Changing a nanobody's interface with a 14-3-3 protein

The target is a 14-3-3 domain-containing protein from Trapa.

Target sequence: MVEAMKSVAKLNFELTVEERNLLSVGFKNVVGARRASWRILSSIEPKEESRGNKINAMRIKEYRQKVESELSNICGDIVSVLDGHLIPSATAGESRIFLL

Starting nanobody, numbered sequentially along the chain: QVQLVESGGGPVEAGGSLRLSCAASGRTFSINAMAWFRQAPGKEREFLSVLNRILEVSSIADSVKGRFTMSRDPAKITVYLQMNGLKPEDTAVYYCAAGRGFSVSDQYKPSYYDDWGQGTQVTVSS

The two are predicted to dock like this:
């Protein structure tokens, strides 16, 4: 989903209201899935530490940090898409209202 | 890029309450976390509280836990700091900050935040 939406944005087309809404829903869904994973990992990491399972706790921490990195990339992608197409297209006047 | 405007500071007597607000404008879609810090004269900025919008978690510094509460307006990018039981040692300039990062362990650091407000003075008299 994210890659398909990036591909549409790369065509440098002005986004309609419907396309902006679909982009928003798509990013919200991908972010939501990562947030759920993050919550699980953040919950079990201290439990493994308190049990003395240092190798397991380290693996969980590494995966939690990977999820944080993926969230950073996803949010960076949406910011880049909005900046790259909102700013150039907003000089046209009509489109600036819908992109914000 | 992101403009932050604090309000609600001022003089208050010890034991009193204040509610600070911080309104964000501009490219607010890039904000992942909003935080409150304070800085007393001659001291480093002290972390008080953070709300992470993307992870939907919050944190508050132990030094103010039970007296200060951070909240947000669900309809807009505005955060509040409710300060109760104020003491003369709470006298400081209070800053709102916004960040785009995702490290929960780094959210207490001023370097984590990209944008800062001008600050609002809180002065607690004894």
């Amino acid at each position: 989903m994210v890659e398909a939406m990036k591909s549409v944005a790369k065509l440098n087309f002005e986004l309609t209201v419907e396309e902006r809404n679909l982009l928003s829903v798509g990013f919200k869904n991908v972010v939501g899935a990562r947030r759920a994973s993050w919550r699980i990992l953040s919950s079990i990491e201290p439990k493994e530490e308190s049990r003395g399972n240092k190798i397991n706790a380290m693996r969980i921490k590494e995966y939690r940090q990977k999820v944080e990195s993926e969230l950073s990339n996803i949010c960076g992608d949406i910011v880049s898409v909005l900046d790259g197409h909102l700013i150039p297209s907003a000089t046209a006047g009509e489109s600036r209202i819908f992109l914000l | 890029q992101v403009q932050l405007v604090e309000s609600g500071g001022g003089p208050v007597e010890a034991g009193g309450s204040l509610r600070l607000s911080c309104a964000a404008s501009g490219r607010t879609f890039s904000i992942n976390a909003m935080a409150w810090f304070r800085q007393a004269p001659g001291k480093e900025r002290e972390f008080l509280s953070v709300l992470n919008r993307i992870l939907e978690v919050s944190s508050i510094a132990d030094s103010v836990k039970g007296r200060f509460t951070m909240s947000r307006d669900p309809a807009k990018i505005t955060v509040y700091l409710q300060m109760n039981g104020l003491k003369p040692e709470d006298t400081a300039v209070y800053y709102c900050a916004a960040g785009r990062g995702f490290s929960v362990s780094d959210q207490y650091k001023p370097s984590y935040y990209d944008d800062w407000g001008q600050g609002t003075q809180v002065t607690v008299s004894s």

Every structure and every effect on binding described here is a computational prediction, not a measurement.

Step 1 makes S105D in the nanobody's CDR3, where the serine has no lasting contact with the target. The substitution is computed to be favorable and gives the new running best. The aspartate forms a salt bridge with target R64 and a hydrogen bond to Q65, which apparently outweigh the like charge of target E68 nearby.

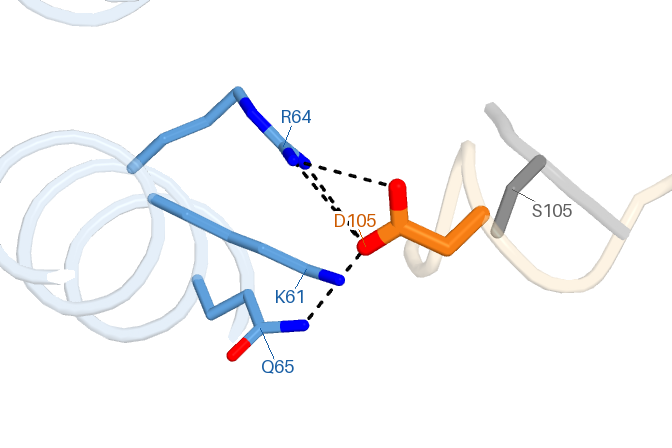
S105D with target K61, R64 and Q65, showing the old side chain in gray, the new one in orange and target residues in blue. Here and below, any dashes link polar atoms that lie close in one sampled model; the description keeps to bonds found in a majority of the models.

Step 2 tries I54E+L55W in CDR2. Binder I54 rests against target C75 and makes a backbone hydrogen bond to R35, while binder L55 lies on target W38. Computed binding goes down sharply. The variant cannot be placed reliably, so poor tolerance of charge or bulk on this largely nonpolar patch is only a guess.

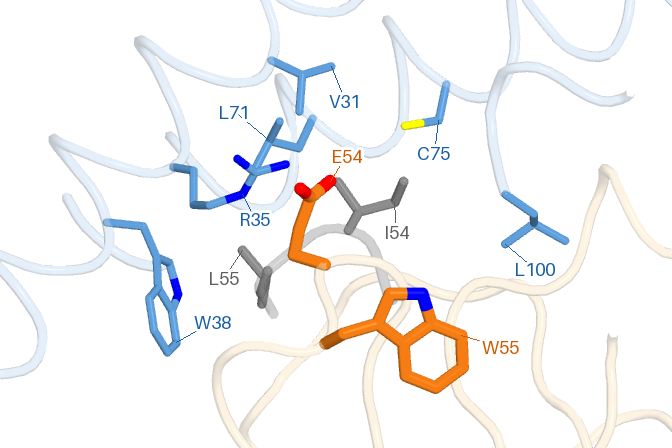
I54E+L55W laid onto the earlier design's pose, with target V31, R35, W38, L71, C75 and L100.

Step 3, I54Y+F102L, replaces the same isoleucine along with a CDR3 phenylalanine that covers target E68, L71, S72 and C75. The pair is computed to be strongly unfavorable. Again no dependable binding position emerges, leaving no contacts to explain the loss.

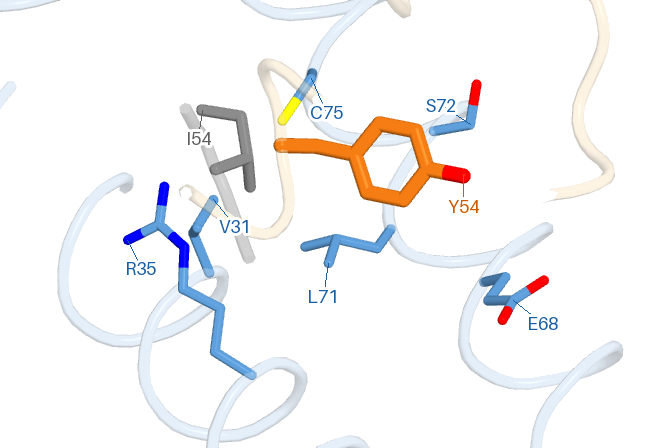
I54Y with target V31, R35, E68, L71, S72 and C75.

Step 4 makes I54H alone, changing the residue beside target C75 and R35. Predicted binding is about the same, and the running best keeps isoleucine. Histidine preserves the backbone hydrogen bond and touches target F27 in place of C75, seemingly an even trade.

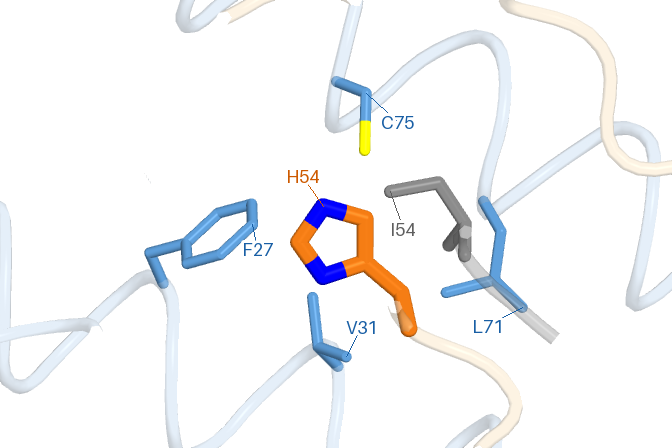
I54H with target F27, V31, L71 and C75.

Step 5 tests V104R in CDR3, where valine leans on target W38. The modelled interface is essentially no better or worse, so valine stays. Arginine still touches target W38, reaches R64, and adds a salt bridge to E45 and a backbone hydrogen bond to E68. Repulsion from target R64 may cancel these gains.

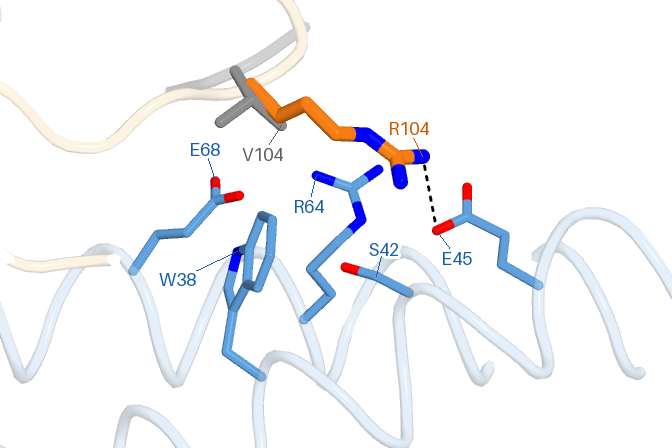
V104R with target W38, S42, E45, R64 and E68.

Step 6 tries R100T+V104R, which also replaces a CDR3 arginine with no stable target contact. This variant is predicted to bind more tightly, and both substitutions are carried forward. Binder R104 repeats its contacts from step 5, T100 finds no steady partner, and binder L55 now reaches target L71. R100T thus makes the difference when R104 is present, perhaps by altering the loop's shape or offsetting the added positive charge.

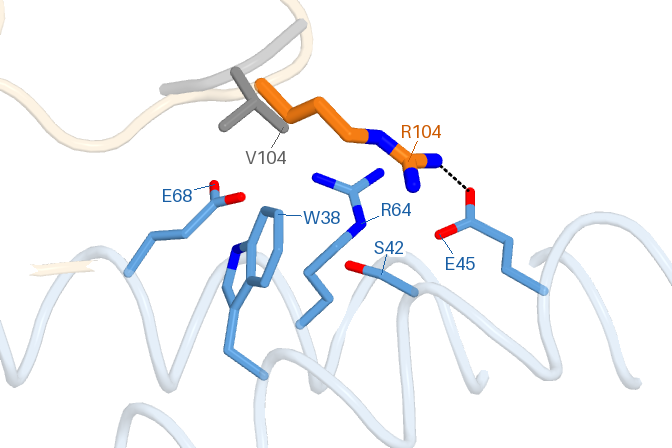
V104R with target W38, S42, E45, R64 and E68.

Step 7 makes R53Y+V57S in CDR2. The arginine hydrogen-bonds to the backbone of target L99, and the valine sits against target W38. The modelled interface improves, and both substitutions join the running best. Tyrosine only grazes target L100, while serine stays against W38. These contacts do not explain the gain, and neither substitution can be credited separately.

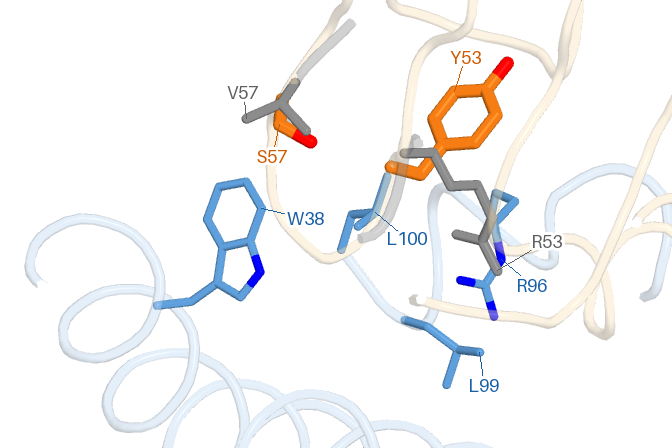
R53Y+V57S with target W38, R96, L99 and L100.

Step 8 is T28W+D105T. Binder T28, in CDR1, hydrogen-bonds to target S95 and the backbone of A92, and binder D105 engages target R64 and Q65. The variant is predicted to bind more weakly. Tryptophan lies against target G93 and I97, threonine merely brushes R64, and binder I54 loses a contact it has acquired with target V31. The new packing probably cannot repay the polar bonds lost at both sites.

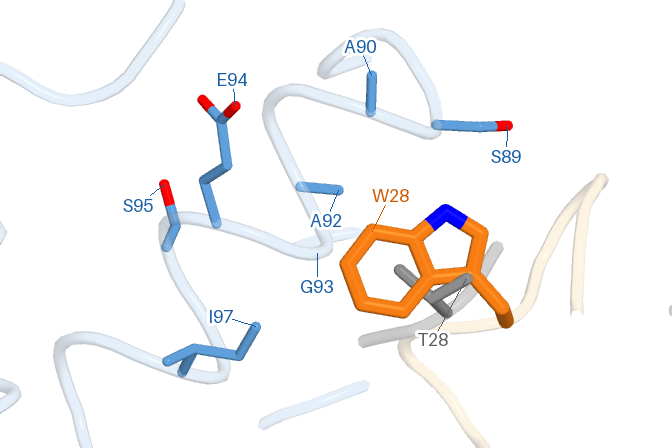
T28W with target S89, A90, A92, G93, E94, S95 and I97.

Step 9, S57G+D105N, changes the serine beside target W38 and the aspartate paired with target R64. Computed binding goes down steeply. Glycine has no lasting contact, and asparagine keeps only a hydrogen bond to target R64. Binder R104 gains a hydrogen bond to target S42, but binder L55 leaves target L71. Losing the salt bridge and loosening CDR2 could both contribute.

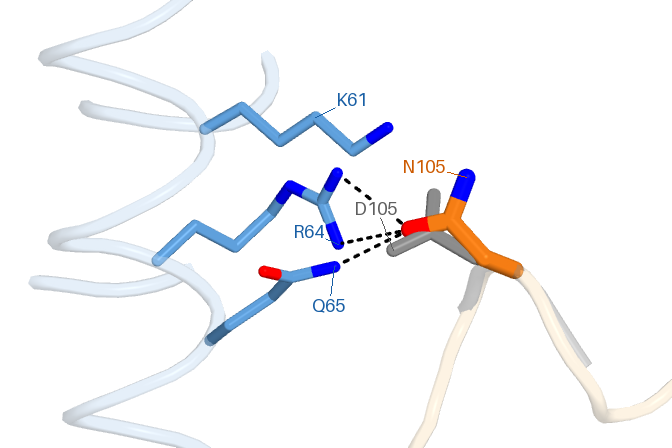
D105N with target K61, R64 and Q65.

Step 10 tries F102H+S103L in CDR3. The phenylalanine spans the target helix from E68 to C75, while the serine scarcely meets target E68. The modelled interface deteriorates. Histidine hydrogen-bonds to target S69 and touches S72, and leucine meets target Q65. Binder Y53 and R104 gain hydrogen bonds, but binder S30, I54 and L55 lose packing against target V79, V31 and L71, respectively. Polar bonds seem a poor exchange for that nonpolar contact.

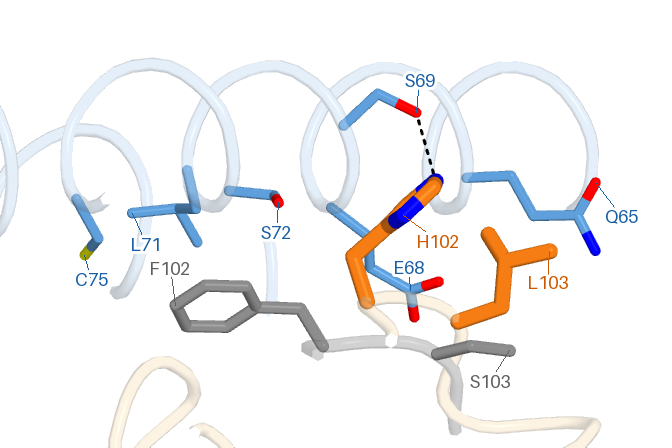
F102H+S103L with target Q65, E68, S69, L71, S72 and C75.

Step 11 makes D105Y alone, replacing the partner of target R64 and Q65. It is computed to be unfavorable. Tyrosine lies along target R64 and hydrogen-bonds to E45, but the salt bridge is gone. Binder R104 loses its packing with target R64 and its bond to E68, and binder L55 parts from target L71. This suggests that a small acidic side chain suits the site better than a large neutral ring.

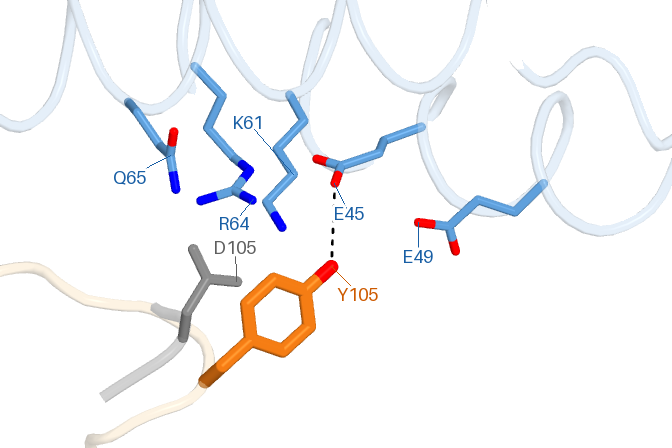
D105Y with target E45, E49, K61, R64 and Q65.

Step 12, F102I, replaces the ring that covers target E68, L71, S72 and C75. Computed binding holds roughly level, and the running best is unchanged. Isoleucine keeps target E68 and L71. Binder I54 shifts from target V31 to L71, which binder L55 releases. A smaller hydrophobic side chain appears sufficient here.

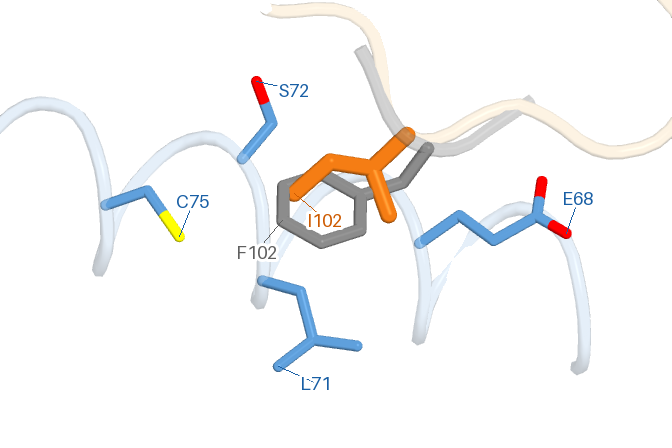
F102I with target E68, L71, S72 and C75.

Step 13 tests I54H+S103P. The isoleucine touches target V31 and C75 and bonds through the backbone to R35, and the serine skims target E68. The variant is predicted to bind far more weakly. Histidine touches target F27 and C75 and keeps the R35 bond, while proline still skims E68, so the contacts explain little. Since I54H is neutral on an earlier design in step 4, proline's constraint on the CDR3 backbone is the likelier cause, though it is not tested alone.

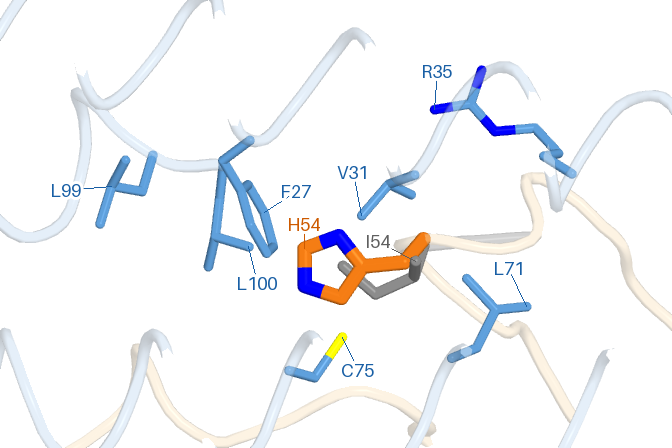
I54H with target F27, V31, R35, L71, C75, L99 and L100.

Step 14 makes F102L by itself, again at the ring lying between target E68 and C75. Predicted binding hardly moves, and phenylalanine stays. Leucine holds target L71 and S72, while binder I54 and L55 let go of target V31 and L71. Leucine's hydrophobic surface is apparently enough, which hints that the loss in step 3 comes from I54Y or from the combination.

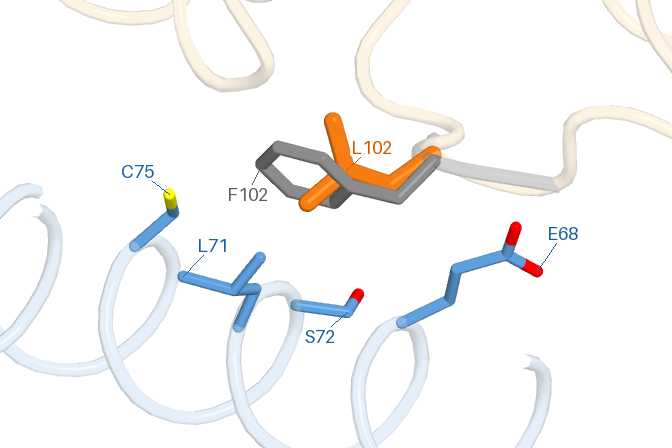
F102L with target E68, L71, S72 and C75.

Step 15, G26A+F102W, changes that same phenylalanine and a CDR1 glycine in faint contact with target A92. The modelled interface deteriorates markedly. Alanine just reaches target R96, and tryptophan covers target L71, S72 and C75. Binder R104 trades its hydrogen bond to target E68 for one to S42, and binder I54 and L55 lose the same contacts as in step 14. The larger ring may crowd its neighbors, or CDR1 may need glycine's flexibility.

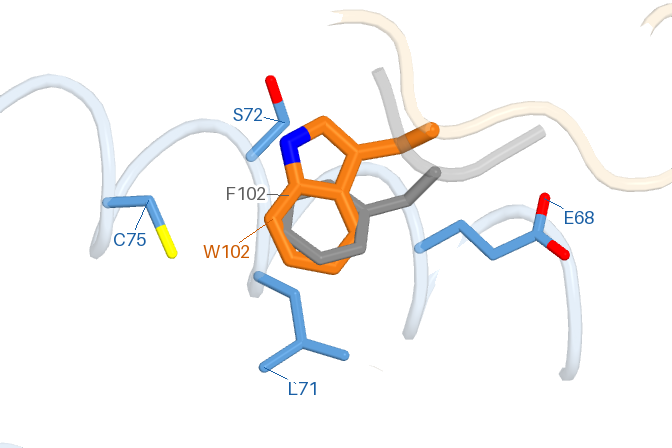
F102W with target E68, L71, S72 and C75.

Step 16 tries L55S+D105G. The leucine bridges target W38 and L71, and the aspartate holds target R64 and Q65. The pair is computed to be highly unfavorable. No trustworthy arrangement of the complex is found, plausibly because a hydrophobic anchor and a salt bridge disappear together.

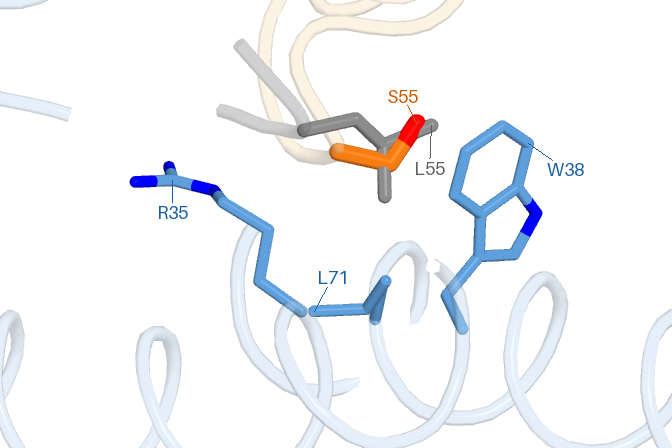
L55S with target R35, W38 and L71.

The best design overall carries R53Y+V57S+R100T+V104R+S105D. It is predicted to bind far more tightly than the starting nanobody, although confidence in its modelled interface is only moderate.

Final sequence: QVQLVESGGGPVEAGGSLRLSCAASGRTFSINAMAWFRQAPGKEREFLSVLNYILESSSIADSVKGRFTMSRDPAKITVYLQMNGLKPEDTAVYYCAAGTGFSRDDQYKPSYYDDWGQGTQVTVSS

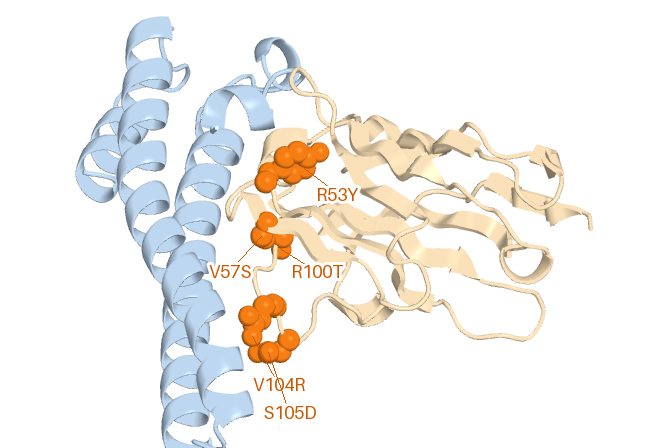
The whole final complex, with the target in pale blue, the binder in pale orange and side chains that differ from the start as orange spheres.

The predictions favor a binder with a hydrophobic center, in which I54, L55 and F102 cover target V31, W38, L71 and C75. At binder position 102, phenylalanine, isoleucine and leucine serve about equally, and position 54 tolerates histidine as a lone substitution. Around this center they favor complementary charges. The clearest case is aspartate at binder position 105, facing target R64 and Q65. Binder E56 also pairs with target R35 and R39, binder R27 with target D83, and binder R104 with target E45, although V104R brings a predicted gain only alongside R100T. Binder Y53 and S57 are favored as a pair, for unclear reasons. In CDR1, F29 and S30 rest on target V79, while binder T28 and N32 hydrogen-bond to target S95 and R96, respectively.

The predictions argue against replacing binder D105, since every variant that does so is computed to bind more weakly. With less certainty, because these substitutions come in pairs, they also argue against glutamate or tyrosine at binder position 54, serine or tryptophan at 55, histidine or tryptophan at 102, and proline at 103.